# Editing a minibinder against a DUF1820 protein

The target is a DUF1820 family protein from Pseudomonadota, possibly just one domain of it. Its binding site combines several β-strands with neighboring loops and helical residues, and the binder is a 72-residue miniprotein.

Target sequence: MSADDAIYRVQFKTEQHYYDLYVRHVFPADMAGFICLEGFLFHEETQVLIDPRVEKLTAEFGDVSTAFVPYHQIIRIDKVERQGESRIQNAPSSGNPKIKPFPPVL

Starting binder: SPDYFDQLAAMLAAVKKAKGPNSKIKLFPFGEDEKDEAEFIRRLEEALRRRGFSDKEIKDIIDEIEEERASQ

The two are predicted to dock like this:
């Protein structure tokens, strides 16, 4: 019923970083293999502390209209009641989830 | 393949049309990137240019891809 009020917590990873973001909209892209993220929510109003990791995240995403994330990089997506604190972390070196090579799909 | 990059560029063009020419797009690269990143970037730039993206728009998209990969 109130889909326009939804907030989504999206966790995804790259080889370099782990992302934990809050967005208004999550939907499949027109091209297979990508998820679209729109409506980034970075700060709770009065409790934002100056944290270098939050500052880096807002510099990276602060003016982004749409982000395209490969669905294989998605860890989880949750519909949540409230915005939390968005986070970015360096990926653990021993925890690289990419295993090479999978057989190519011709 | 040319079809893959053409599809990427078409998807990005559709977002620019829907959101406006000043909208910013962030693309996380598809797949494992032990391949030649320079070739990926070159092919993406060519496809975006064929779709009429300005040099500035192309640079903005490419800079965001490279910034994510260069940061810690």
């Amino acid at each position: 019923m109130s889909a326009d009020d939804a907030i989504y917590r999206v966790q995804f990873k790259t080889e370099q970083h782990y992302y934990d973001l809050y967005v208004r909209h999550v939907f499949p892209a027109d091209m297979a293999g990508f998820i679209c993220l729109e409506g980034f929510l970075f700060h709770e109003e009065t409790q934002v502390l100056i944290d270098p990791r939050v500052e880096k995240l807002t510099a990276e995403f602060g003016d982004v209209s749409t982000a395209f994330v490969p669905y294989h990089q998605i860890i989880r997506i949750d519909k949540v009641e409230r915005q939390g604190e968005s986070r970015i972390q360096n990926a653990p070196s021993s925890g690289n989830p990419k295993i090479k090579p999978f057989p190519p799909v011709l | 393949s040319p079809d893959y990059f053409d599809q990427l560029a078409a998807m990005l063009a559709a977002v620019k049309k829907a959101k406006g020419p000043n909208s910013k797009i962030k693309l996380f690269p598809f797949g494992e990137d032990e391949k030649d990143e320079a070739e990926f970037i070159r092919r993406l730039e060519e496809a975006l240019r064929r779709r009429g993206f300005s040099d500035k728009e192309i640079k903005d998209i490419i800079d965001e891809i490279e910034e994510e990969r260069a940061s810690q």

Every structure and outcome here comes from a computer model's assessment of the interface, not from measurement. Each mutant is made from, and compared with, the incumbent, the best design so far. Edits always refer to the binder.

## K24P, I25T and L27Q

How much can the binder's strand change? K24 forms a salt bridge with target D63 and backbone hydrogen bonds with target S65 and T66. I25 and L27 rest on target F68, with L27 also reaching target F34.

Result: Predicted binding is far weaker, and the model cannot place the binder reliably. Proline lacks a backbone NH and the other replacements are polar, so both strand pairing and hydrophobic packing may suffer.

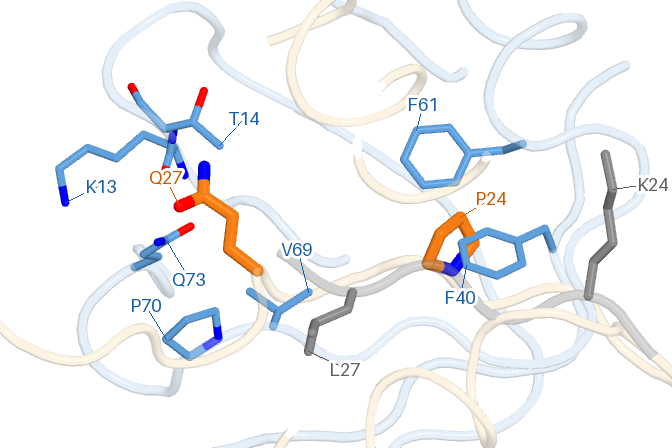
K24P and L27Q, overlaid on the earlier pose near target F61, V69 and P70, with old side chains gray, new ones orange and target residues blue. Only one of the repeated predictions is pictured each time, with dashes for its possible hydrogen bonds; the text follows the consensus of the predictions, so the two can differ.

## Y4R, V15L and E32D

What happens when both early helices are edited? In the first, Y4 meets target M31 and V15 meets target F68. In the second, E32 lies near the similarly charged target E15.

Result: The calculation strongly disfavors this mutant. R4 only grazes target M31, and D32 has no stable partner. L15 reaches target T66 as well as F68, while binder L12 loses F68. Crowding and lost aromatic packing are both plausible causes.

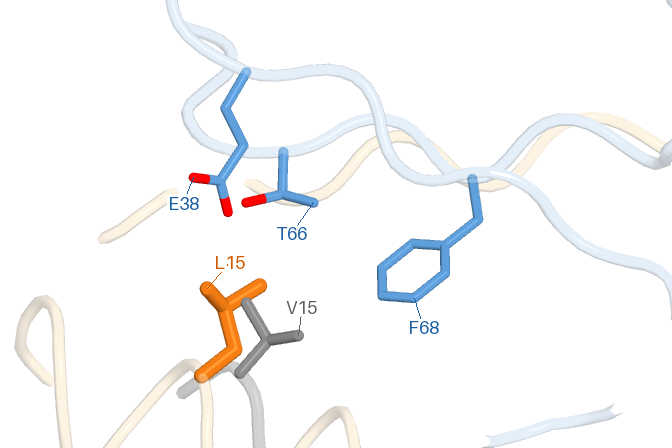
V15L beside target E38, T66 and F68.

## R69H

Does it matter if R69, a helical residue that just brushes target Q16, becomes histidine?

Result: Predicted affinity is about the same. H69 makes no lasting contact, suggesting a peripheral position.

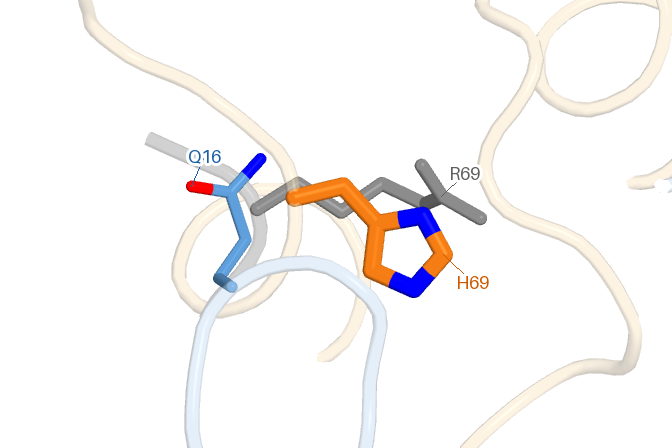
R69H near target Q16.

## V15A

What does a smaller side chain do where V15 meets target F68?

Result: The modelled interaction gets stronger, and this mutant becomes the incumbent. A15 still touches target F68. Binder K19 gains packing with target S65, and binder K24 with target V64, although binder L27 loses F68. Less bulk may let the helix settle more comfortably.

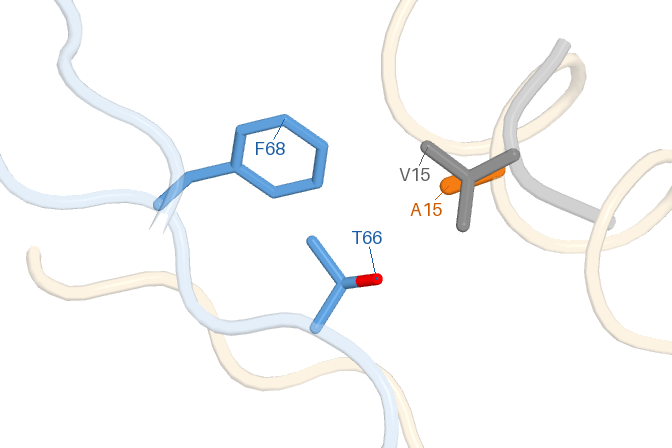
V15A with target T66 and F68.

## M11K

Can lysine stand in for M11, which lies against target M31, F34 and F68?

Result: Predicted affinity falls sharply. K11 only skims target A29, M31 and F68, and binder Y4 loses target M31. This lone edit suggests that the greasy patch accommodates a charge poorly.

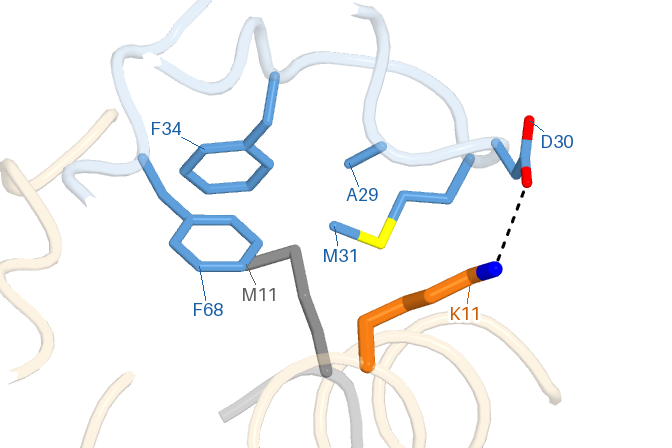
M11K among target A29, M31, F34 and F68.

## M11E, K26Y and E32D

How does an acid at 11 fare alongside two other edits? M11 covers target M31, F34 and F68, while E32 grazes target E15. K26 bridges to target E60, lies along target F61, V64 and A67, and pairs its backbone with target T66 and F68.

Result: The edits are expected to reduce affinity greatly, and no dependable pose emerges. Another charge at 11 could be responsible, as could removing the lysine's salt bridge.

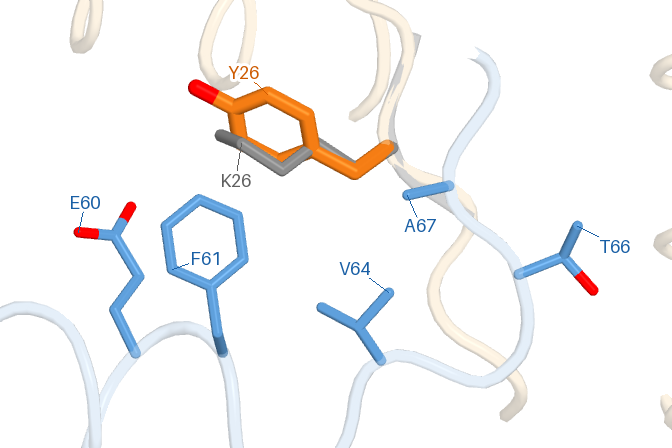
K26Y with target E60, F61, V64, T66 and A67.

## I25K, E32N and E68H

What if charges are rearranged across the interface? I25 touches target F68, E32 brushes target E15, and binder E68, in the last helix, hydrogen-bonds to target T14, H17 and Y19.

Result: The modelled interaction gets much weaker. K25 still meets target F68 and N32 leans on target E15, but H68 trades the whole network for a bond to target E60. That loss, or the charge at 25, may explain the drop.

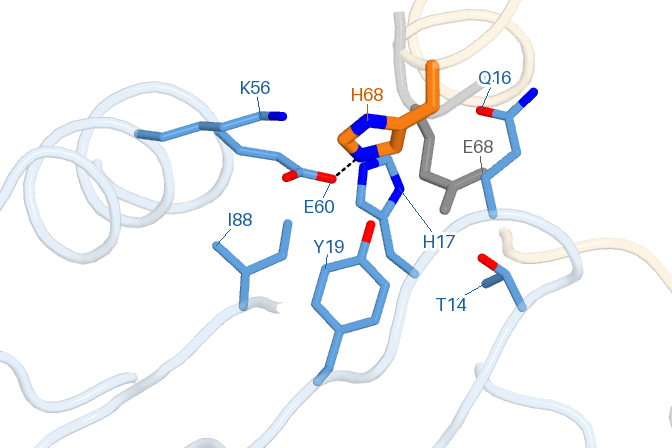
E68H near target T14, H17, Y19 and E60.

## S23K and E32Q

What about two positions at the margins? Loop residue S23 lightly touches target S65, as E32 does target E15.

Result: Predicted binding is weaker. K23 now lies against target S65, and Q32 grazes target E15, I99 and K100. These contacts offer no clear explanation.

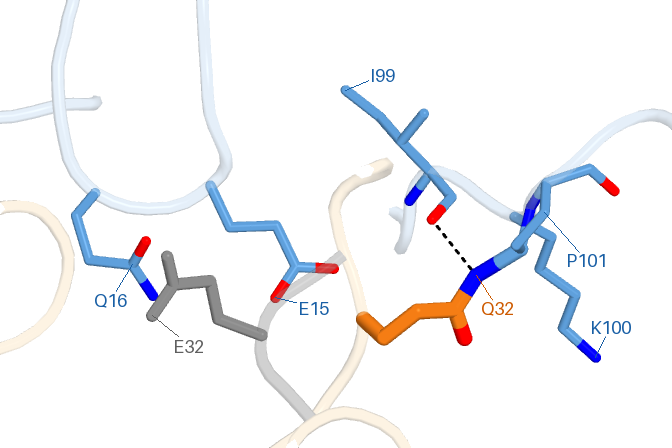
E32Q near target E15, I99 and K100.

## F28L and E68R

Can leucine and arginine take over here? Strand residue F28 nestles among target F12, T14, Y19, F61 and V69, while binder E68 bonds to target T14, H17 and Y19.

Result: This pair is disfavored by the calculation. L28 keeps its backbone pairing but no longer reaches target T14 or Y19, and R68 finds no steady partner. Leucine probably underfills the pocket, and arginine cannot accept hydrogen bonds as glutamate does.

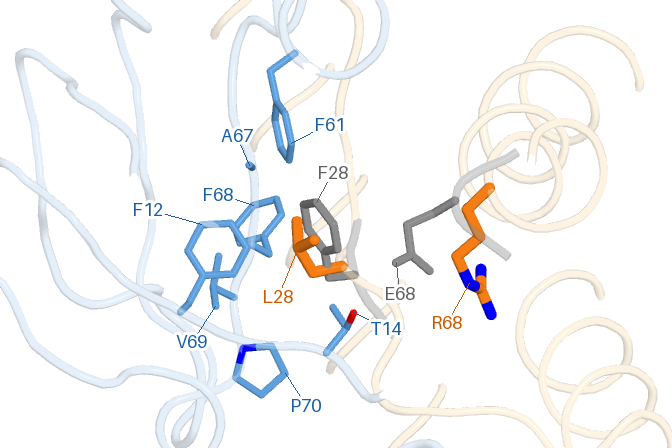
F28L and E68R, with target F12, T14, F61 and V69.

## Q72H

What does histidine do in place of the terminal Q72, which scarcely meets target N90?

Result: The modelled interaction is essentially unchanged. H72 makes a backbone hydrogen bond to target N90, probably too peripheral to matter.

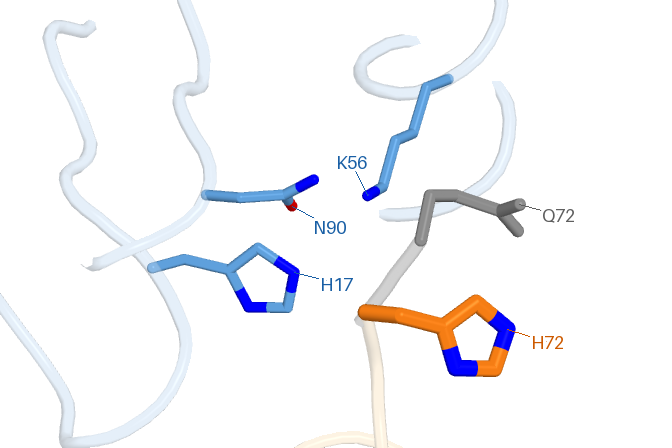
Q72H near target H17, K56 and N90.

## D33N

Does neutralizing D33, in faint contact with target E15, make a difference?

Result: Predicted affinity holds level. N33 has no persistent contact, so any repulsion relieved was probably small.

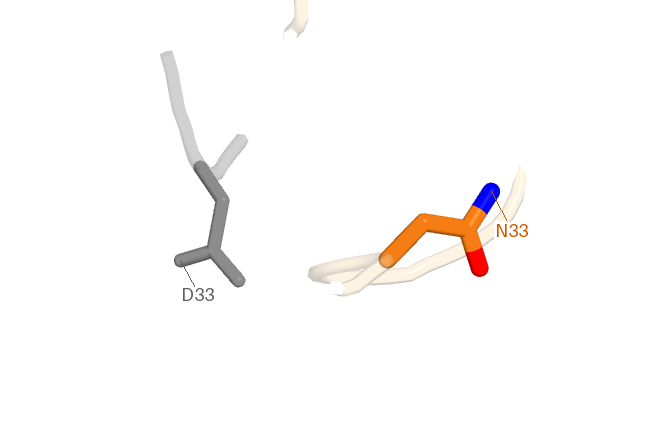
D33N, with the old binder overlaid on the new pose and no target residue close enough to draw.

## I25K and L27M

How does lysine at 25 pair with methionine at 27? I25 rests on target F68, and L27 on target F34.

Result: Predicted affinity falls steeply, with no reliable placement of the binder. Every mutant that makes position 25 polar fares badly, hinting at a need for hydrophobicity, though none changes it alone.

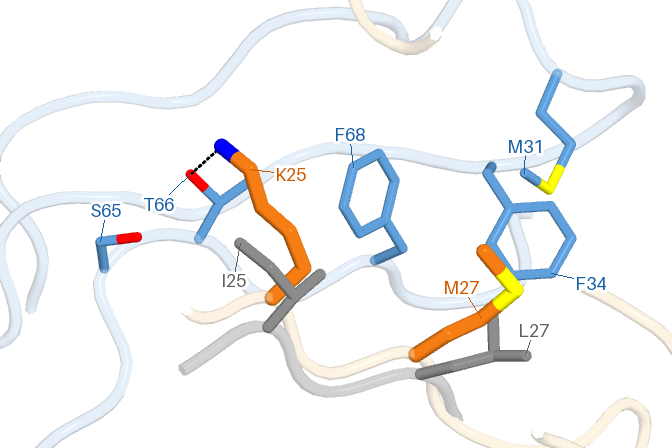
I25K and L27M beside target M31, F34, T66 and F68.

## F30Y and G31S

What do two added hydroxyls do just past the strand? F30 grazes target P70 and Q73, and G31 grazes target E15 and Q73.

Result: The pair is expected to enhance affinity and joins V15A in the new incumbent. Y30 hydrogen-bonds to the backbone of target G33 and sits against target F34 and P70. S31 bonds to target E15 and Q73, and binder E34 also engages target E15. The hydroxyls seem to anchor a loose region, though their contributions cannot be separated.

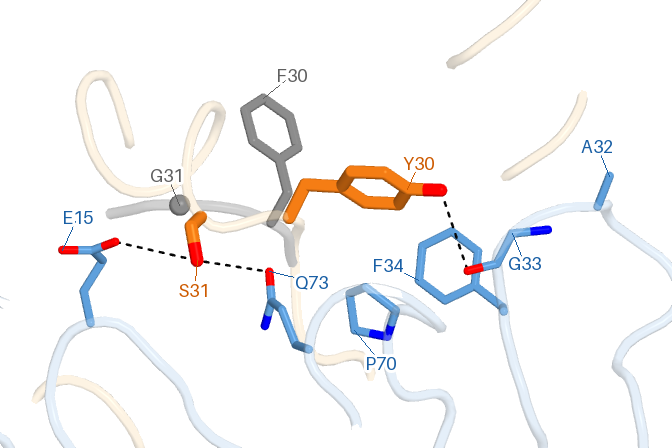
F30Y and G31S with target E15, G33, F34, P70 and Q73.

## S23A

Does the hydroxyl of S23, at the fringe of target S65, matter?

Result: The calculation shows no real preference. A23 keeps the same faint contact, so the hydroxyl appears dispensable.

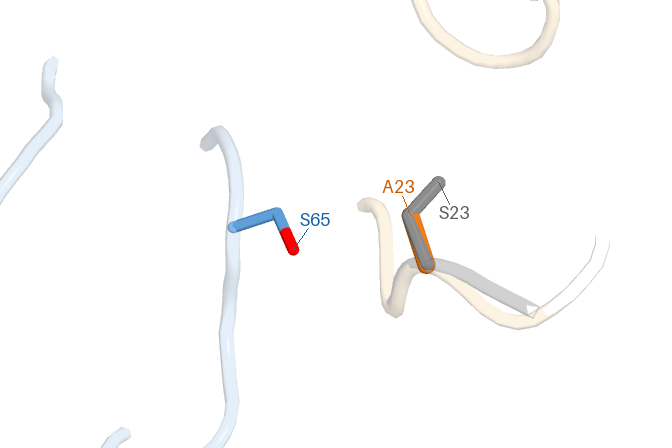
S23A beside target S65.

## F28L, Y30L and S31H

What follows from two leucines and a histidine? F28 fills its largely aromatic pocket, Y30 engages target G33, F34 and P70, and S31 bonds to target E15 and Q73.

Result: The modelled interaction gets weaker. L28 packs only with target F12 and V69, L30 only with target P70, and H31 just brushes target E15. Reduced packing and missing hydrogen bonds probably both contribute.

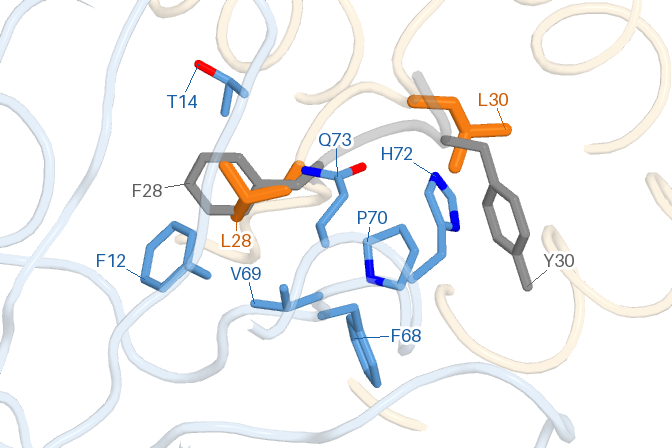
F28L and Y30L near target F12, V69, P70 and Q73.

## Q7E, K24M and Q72N

What happens when one charge is added and another removed? Q7 touches target M31, and Q72 skims target K56 and N90. K24 bridges to target D63, lies against target V64 and pairs with the backbone of target S65.

Result: Predicted affinity rises, making this mutant the incumbent. E7 keeps target M31, N72 has no stable contact, and M24 retains the packing and pairing without the salt bridge. Binder P29 gains a backbone bond to target Q73 as binder S31 loses its bonds there. The contacts do not reveal which edit helps.

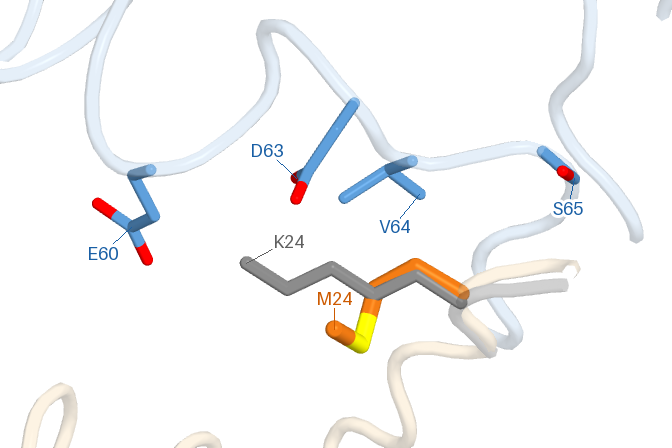
K24M with target D63, V64 and S65.

## M24K and P29V

How does lysine at 24 combine with valine at 29? M24 rests on target D63 and V64, and the backbone of P29 bonds to target Q73.

Result: Predicted binding is weaker. The salt bridge returns, but V29 only grazes target P70 and Q73, and binder Y30 loses target G33 and F34. Proline may hold this loop in shape, although the edits are not tested separately.

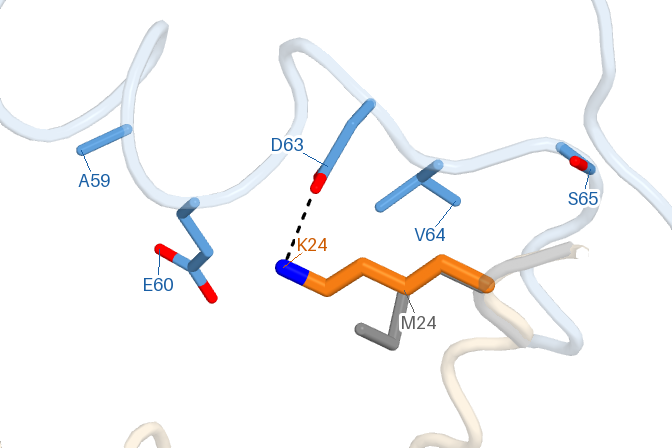
M24K near target E60, D63, V64 and S65.

## The final design

The best design carries Q7E, V15A, K24M, F30Y, G31S and Q72N. Its interface is modelled confidently, and its predicted binding is far stronger than at the start.

Final binder: SPDYFDELAAMLAAAKKAKGPNSMIKLFPYSEDEKDEAEFIRRLEEALRRRGFSDKEIKDIIDEIEEERASN

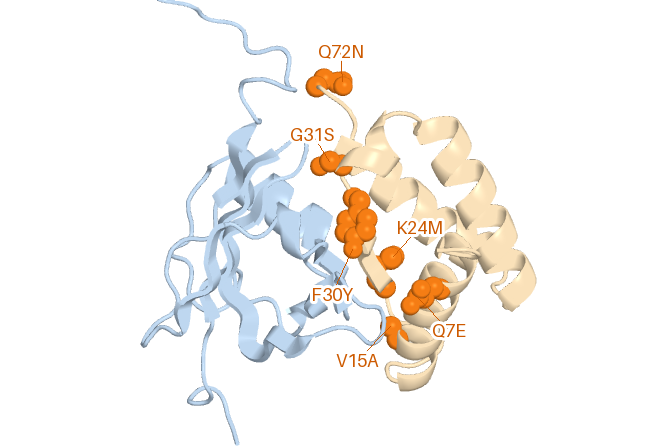
The final complex, with the target pale blue, the binder pale orange and side chains that differ from the start as orange spheres.

## What this target wants

The predictions favor a binder strand paired with target S65 to F68, plus hydrophobic cover for target M31, F34 and F68. Binder Y4, L8, M11, L12, I25 and L27 supply that cover, with a small alanine at 15. Single edits support methionine over lysine at 11 and alanine over valine at 15.

Evidence from combined edits is less certain. It favors lysine at binder position 26 for target E60, an aromatic ring at 28 for the pocket around target F12 and F61, and glutamate at 68 for target T14, H17 and Y19. Just past the strand, it favors proline, tyrosine and serine at 29 to 31.

The predictions argue against charge at binder positions 11 and 25, proline within the strand, and leucine in place of the rings at 28 and 30. The salt bridge at 24 looks optional, and the lone edits tried at 23, 33, 69 and 72 make little computed difference.